# Reading side-chain substitutions in a minibinder for acylphosphatase

The target is acylphosphatase from Fusobacterium: MKTYHYIVSGKVQGVGYRFCVGYKLKKLEMRGIIRNLDSGDVEIYLQGEEKKIKDCERYIKLGSPYGKVSNIKKEIVDIKEFSKFNIEY

The starting design is a 91-residue helical minibinder: SEEEGLSPEEKRDLELGKEFLRQQLKHLREDLKKDPERAAEASERFERPLRELLSERVRRALDEAFAQEKDEAELLEELRRRARARRAAAQ

Predicted structure:
Amino acid sequence: MKTYHYIVSGKVQGVGYRFCVGYKLKKLEMRGIIRNLDSGDVEIYLQGEEKKIKDCERYIKLGSPYGKVSNIKKEIVDIKEFSKFNIEY
Amino acid sequence: SEEEGLSPEEKRDLELGKEFLRQQLKHLREDLKKDPERAAEASERFERPLRELLSERVRRALDEAFAQEKDEAELLEELRRRARARRAAAQ
């Protein structure tokens, strides 16, 4: 399954990032997962309609009001299909 | 309580909403000390995600939970009061 994989760096943990971004991706009916990494980064696996990817990436870059995205590493991977969008906390 | 009527998914949404609001209030408390007008503006930005992304049932449960936490309830009330005043002044 074609999957967009993002590693988001900056002030992105402890600032509501997963809530703001994760629920917006879920509301767009995307599938995948968002989670905190021990590195302090946030990891996102994203699957769904290609036409929605630009909107998703806008939300990923915007983040949360008290957050600050400094870098996004993006790649395309081939992994299992997710059935829903999961927000891990 | 409002929480008792929630589904398992709604209870999870409530816990995520609680974590989110606590994180925002931590930052807003500091901003209120330094620049109350900016704090009120910022509070409107986090109120929108809560309103848009959580169900009304979950939002009521979230409000109930924070009403029981005196310091957070007072902070949230103050920020909301300032936000209302800002909107009225801009009209």

The site centres on a target helix bearing F19, C20, Y23, K24, K26 and K27. Around it lie the G14–V15–G16 loop, a loop carrying P65 and Y66, and I87 and Y89 at the chain's end. The binder meets this surface mainly with its first two helices.

All structures and binding changes here are computed from modelled interfaces, not measured. Each variant is built on and compared with the current lead, initially the starting design.

## E52K

Would you expect E52K to loosen the binder's hold?

Result: No, the predicted hold is about the same, and the lead stays. This helix 2 residue hydrogen-bonds to target K27 through its backbone, which lysine can do as well as glutamate.

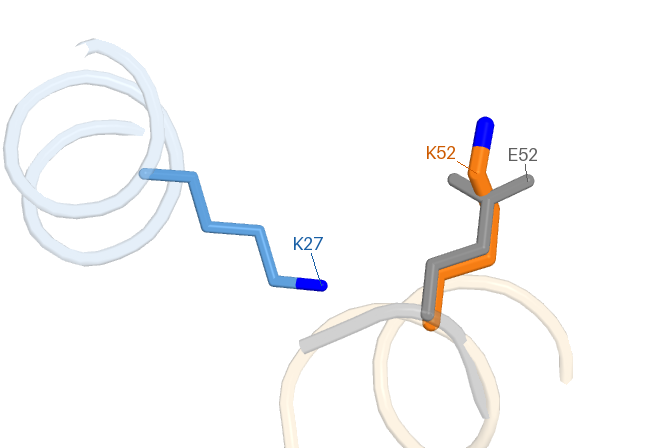
E52K beside target K27, with the old side chain gray, the new one orange and target residues blue. Throughout, dashed lines are the polar contacts of just the one model drawn; the description keeps to bonds found in a majority of the models.

## L16H/E19I

Is binding preserved in the L16H/E19I variant?

Result: Preserved and greatly improved, the model predicts, making this the current lead. On helix 1, H16 keeps leucine's contacts with target Y23, I87 and Y89, adds F19 and hydrogen-bonds to Y23. Binder position 19 trades a salt bridge with target R18 for nonpolar contact with Y89. Either could help, apparently outweighing the loss of binder R12's hydrogen bond to the target's I87 backbone.

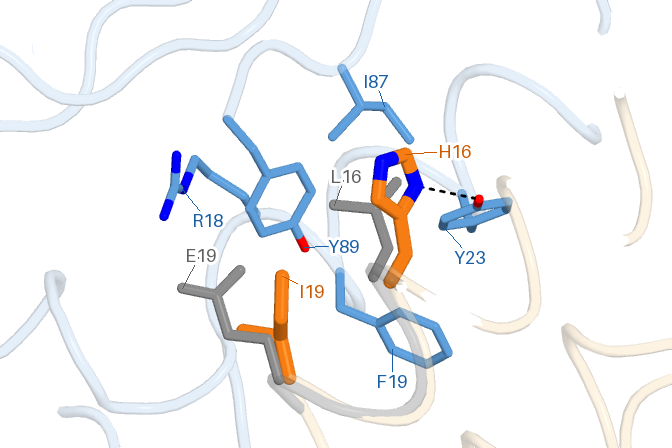
L16H/E19I with target R18, F19, Y23, I87 and Y89.

## D13F/P49W

How would you describe the impact of D13F/P49W on binding?

Result: Strongly negative in the prediction, so both are dropped. On helix 1, F13 touches target Y23 and K26 but cannot make aspartate's hydrogen bond to Y23. On helix 2, W49 keeps target C20 and adds P65. Binder H16, I19 and Q23 lose contacts, suggesting that the added bulk unseats helix 1.

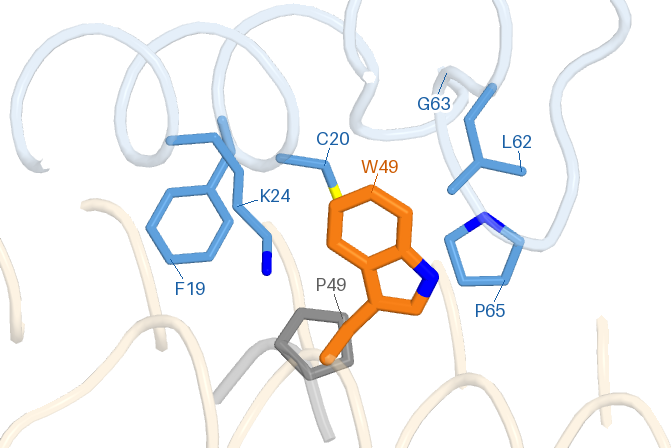
P49W with target F19, C20, K24 and P65.

## G17E/Q24E

Does G17E/Q24E improve complementarity at the interface?

Result: No, predicted binding worsens sharply, and the lead stands. On helix 1, G17 grazes target F19, while Q24 lies near target V15, G16 and Y66. The variant cannot be placed reliably, perhaps because charged glutamates are costly to bury there.

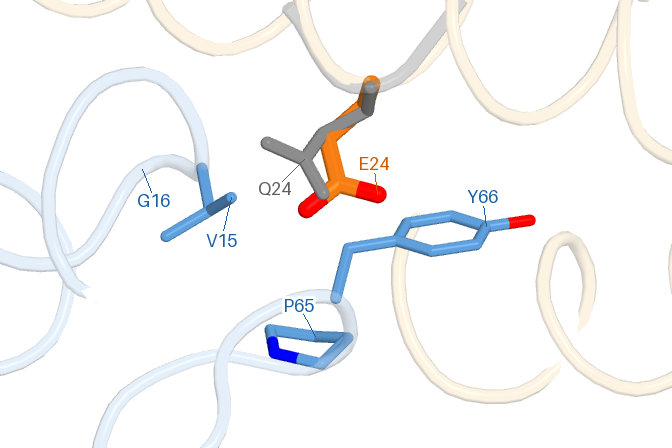
Q24E laid onto the earlier pose, with target V15, G16, P65 and Y66.

## R12W

Would you expect R12W to loosen the hold?

Result: Yes, the modelled hold loosens greatly, so arginine stays. On helix 1, R12 sits near the like-charged target K84, whereas tryptophan lies against target Y23, K26 and I87. Binder H16 loses its packing and hydrogen bond with Y23, so the new ring may be crowding out a useful neighbour.

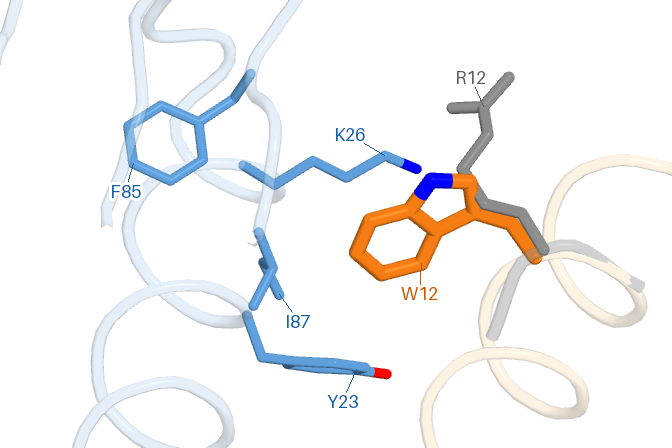
R12W with target Y23, K26, F85 and I87, the old binder laid onto the new pose.

## A42M

Is binding preserved in the A42M variant?

Result: Preserved and improved in the prediction, so it becomes the current lead. Alanine on helix 2 only brushes target Y66. The longer, flexible methionine rests against both P65 and Y66, which may explain the gain, although binder L53 loses contact with target F19.

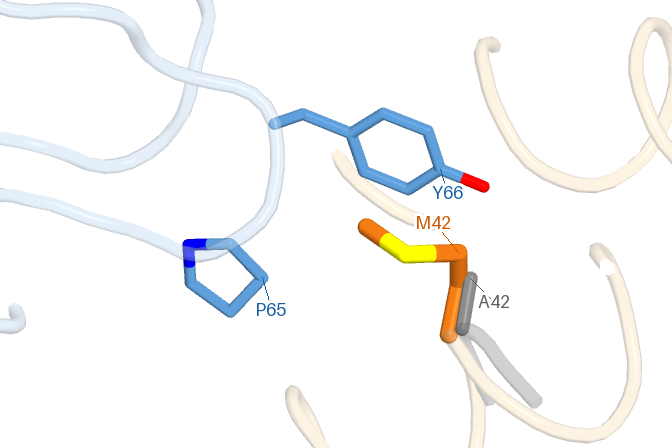
A42M with target P65 and Y66.

## Q68G

What impact does Q68G have on binding?

Result: Negligible, the model suggests, and the lead is unchanged. Neither residue at this helix 3 position makes lasting contact with the target.

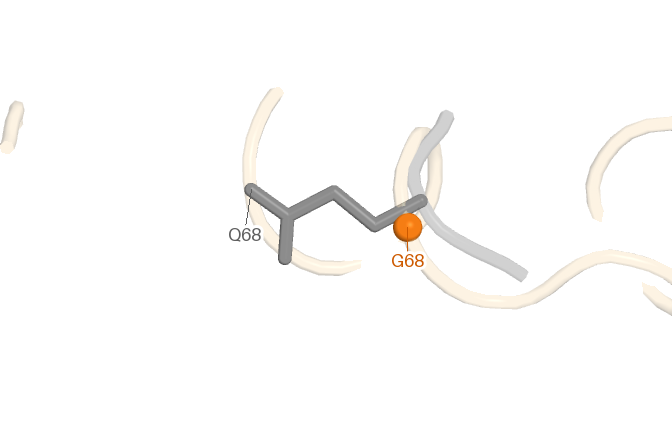
Q68G, with no target residue close enough to draw.

## M42G

Does M42G improve the fit to the target?

Result: No, predicted binding is about the same, and methionine stays. Glycine gives up the contacts with target P65 and Y66, but binder R45 now meets Y66 and binder L53 regains target F19. These shifts may compensate, so side-chain length alone does not explain this position.

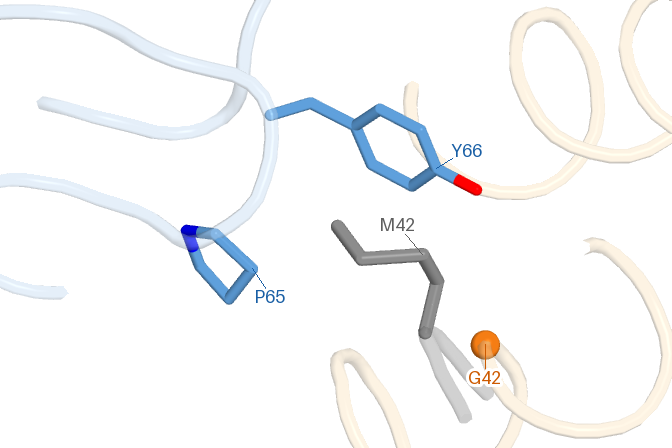
M42G with target P65 and Y66.

## F20L/Q23W

Would you expect F20L/Q23W to loosen the hold?

Result: Yes, the predicted hold is far weaker, and neither is kept. In the lead's helix 1, F20 covers target G16, F19 and C20, while Q23 touches target G14 and hydrogen-bonds to the G16 backbone. The variant has no dependable pose. Leucine may underfill its space, or tryptophan may crowd the loop.

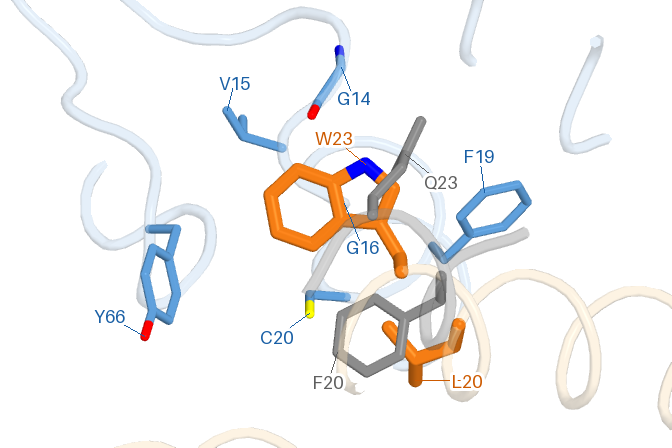
F20L/Q23W with target G14, V15, G16, F19, C20 and Y66.

## F46T

Is binding preserved in the F46T variant?

Result: Preserved and improved, as computed, and this becomes the current lead. Both the large aromatic residue and the small polar one only skim target P65 from helix 2, so the contacts do not explain the gain.

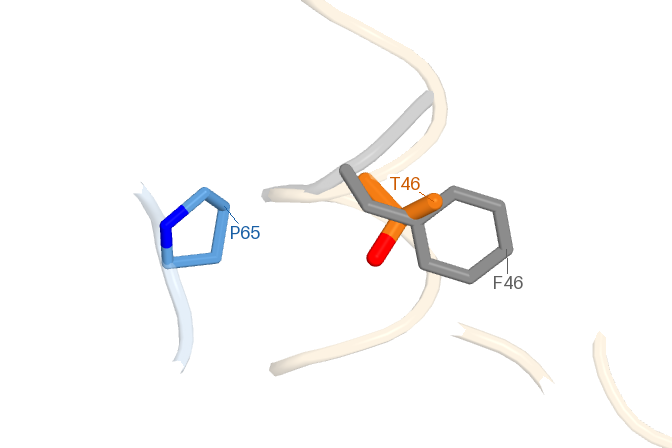
F46T beside target P65.

## Q24F/D31F

How would you describe the impact of Q24F/D31F?

Result: Strongly negative for predicted binding, so the lead stands. On helix 1, Q24 hydrogen-bonds to the target's V15 backbone, and D31 to target Y66. Phenylalanine side chains can form neither bond, which may be why no convincing bound arrangement emerges.

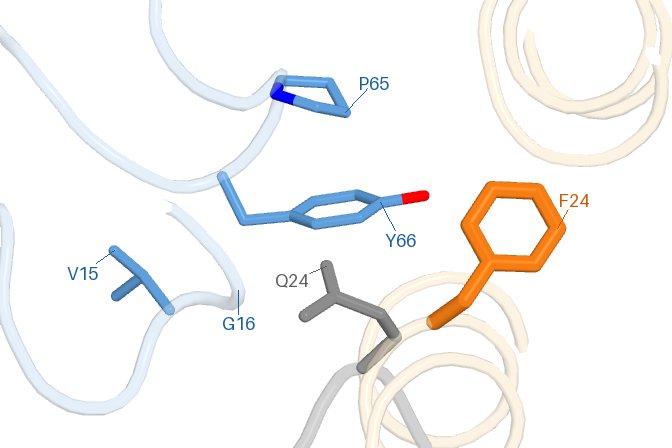
Q24F with target V15, G16, P65 and Y66.

## D13S/L54K

Does D13S/L54K improve complementarity?

Result: No, modelled binding is much worse, and both are dropped. Binder S13 still hydrogen-bonds to target Y23 but no longer nestles against it. Just after helix 2, K54 loses leucine's contact with target F19. Binder H27, L28 and P49 lose contacts too, and a new salt bridge from binder E52 to target K24 apparently cannot compensate.

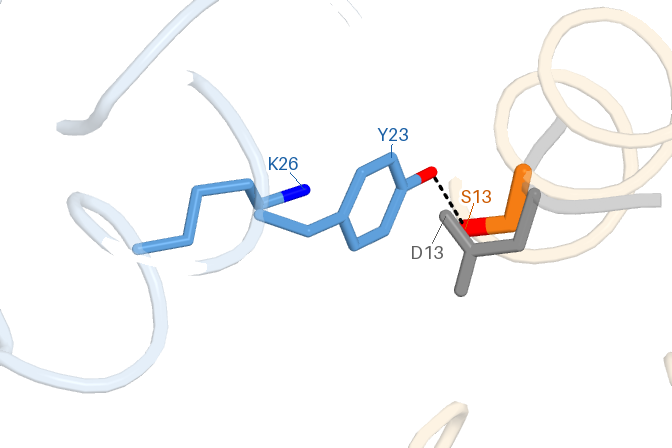
D13S with target Y23 and K26.

## G17M

Would you expect G17M to loosen the hold?

Result: Yes, the predicted hold loosens greatly, so glycine stays. Methionine presses against target F19, but binder H16 loses its grip on target Y23, and binder P49 leaves target C20. Despite new contacts from binder L50 and L54, there seems to be little room for a long side chain here.

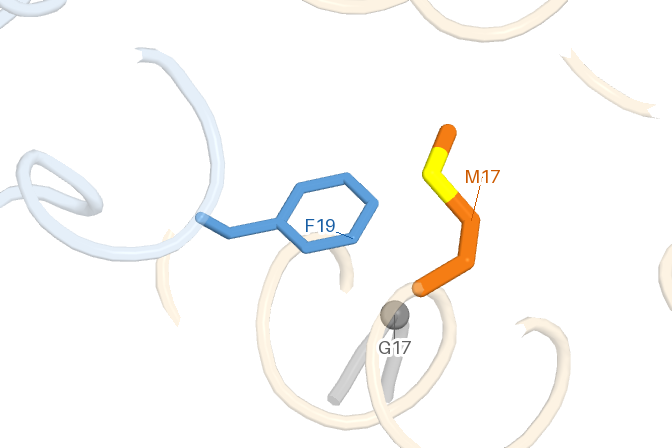
G17M beside target F19.

## E52F

Is binding preserved in the E52F variant?

Result: Yes, essentially preserved in the model, and the lead stays. The backbone hydrogen bond to target K27 gives way to packing against that lysine, seemingly an even trade.

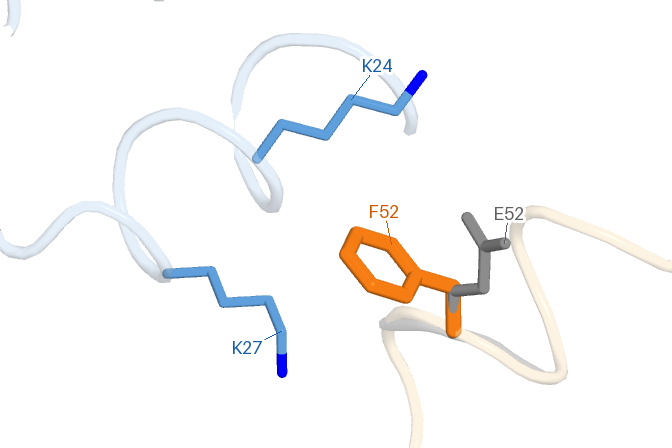
E52F with target K24 and K27.

## R45Y

What impact does R45Y have on binding?

Result: Negligible, by prediction, so arginine remains. Both side chains reach from helix 2 to target P65, and the aromatic ring gains no new partner.

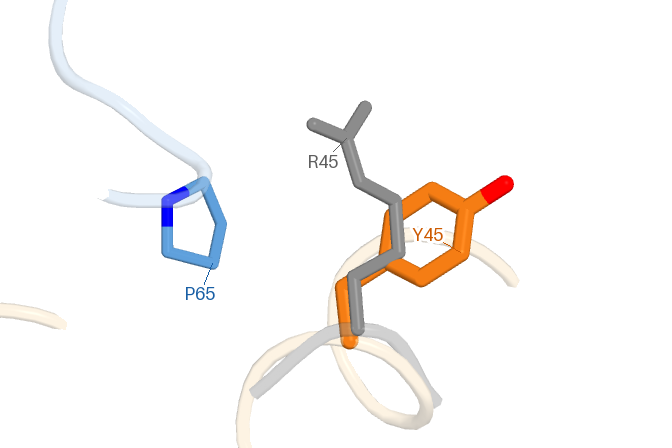
R45Y beside target P65.

## L53I

Does L53I improve the fit?

Result: No, computed binding is about the same, and leucine stays. On helix 2, leucine touches target C20, Y23 and K24, while isoleucine touches F19 and Y23. Binder E52 also gains a salt bridge to target K24. Either hydrophobic shape appears to serve.

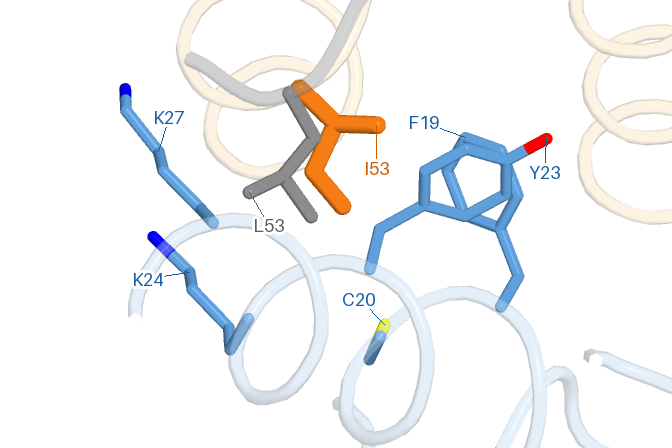
L53I with target F19, C20, Y23, K24 and K27.

## H27N/D31P

Would you expect H27N/D31P to loosen the hold?

Result: Yes, the modelled hold is far weaker, and neither is kept. On helix 1, N27 retains the hydrogen bond to the target's G14 backbone, but both positions let go of target Y66. Binder Q23 and Q24 also lose their bonds to the target backbone, possibly because proline distorts the helix.

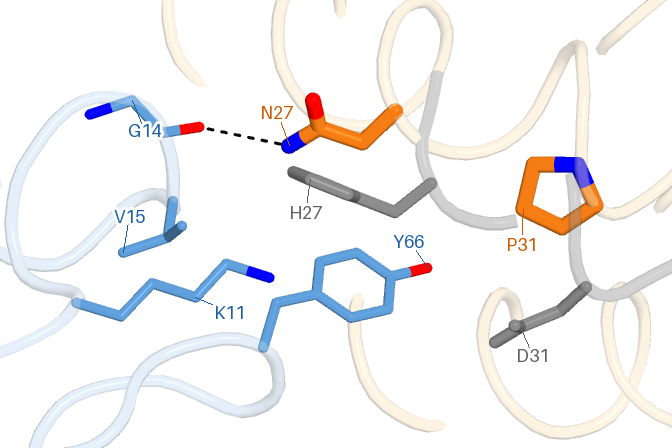
H27N/D31P with target K11, G14, V15 and Y66.

## H16L/A73G

Is binding preserved in the H16L/A73G variant?

Result: Yes, predicted binding is essentially preserved, and the lead stands. Binder L16 loses the hydrogen bond to target Y23 but adds contact with I87, whose backbone again bonds to binder R12. Position 73, on helix 4, stays out of the interface. This hints that E19I drove the earlier paired gain, though it is never tested alone.

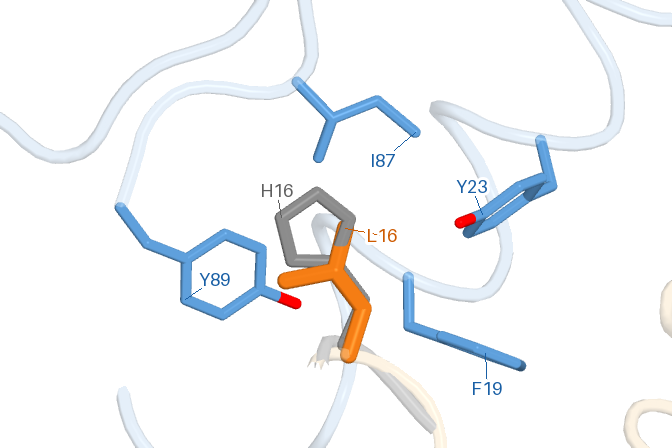
H16L with target F19, Y23, I87 and Y89.

## What this target wants from a binder

The best design carries L16H/E19I/A42M/F46T and is predicted to bind far better than the start: SEEEGLSPEEKRDLEHGKIFLRQQLKHLREDLKKDPERAAEMSERTERPLRELLSERVRRALDEAFAQEKDEAELLEELRRRARARRAAAQ

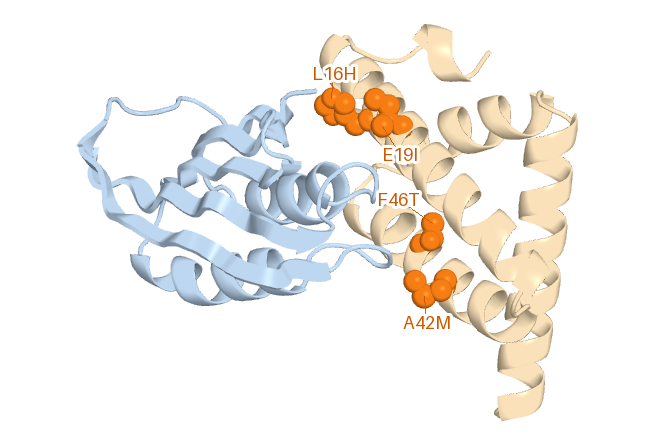
The final complex, with the target pale blue, the binder pale orange and side chains that differ from the start as orange spheres.

The predictions favor nonpolar cover for target F19, C20, Y23 and Y89, supplied by binder I19, F20, P49, L50, L53 and L54, with histidine or leucine at 16. They also favor well-placed polar groups: binder Q23, Q24 and H27 bond to the backbone of the target's G14–G16 loop, while binder D13 and D31 bond to target Y23 and Y66, respectively.

The binder's helix 2 appears more forgiving. Threonine is preferred to phenylalanine at 46 and methionine to alanine at 42, although glycine also serves there. Positions 45, 52 and 53 tolerate the substitutions tried.

The predictions disfavor tryptophan at binder position 12 and a long side chain at 17. They also disfavor variants that put aromatics or proline in place of the hydrogen-bonding residues at 13, 23, 24 and 31, shrink F20 or add charge at 24 or 54, though those substitutions come only in pairs. A new contact seems worth little if it displaces those already there.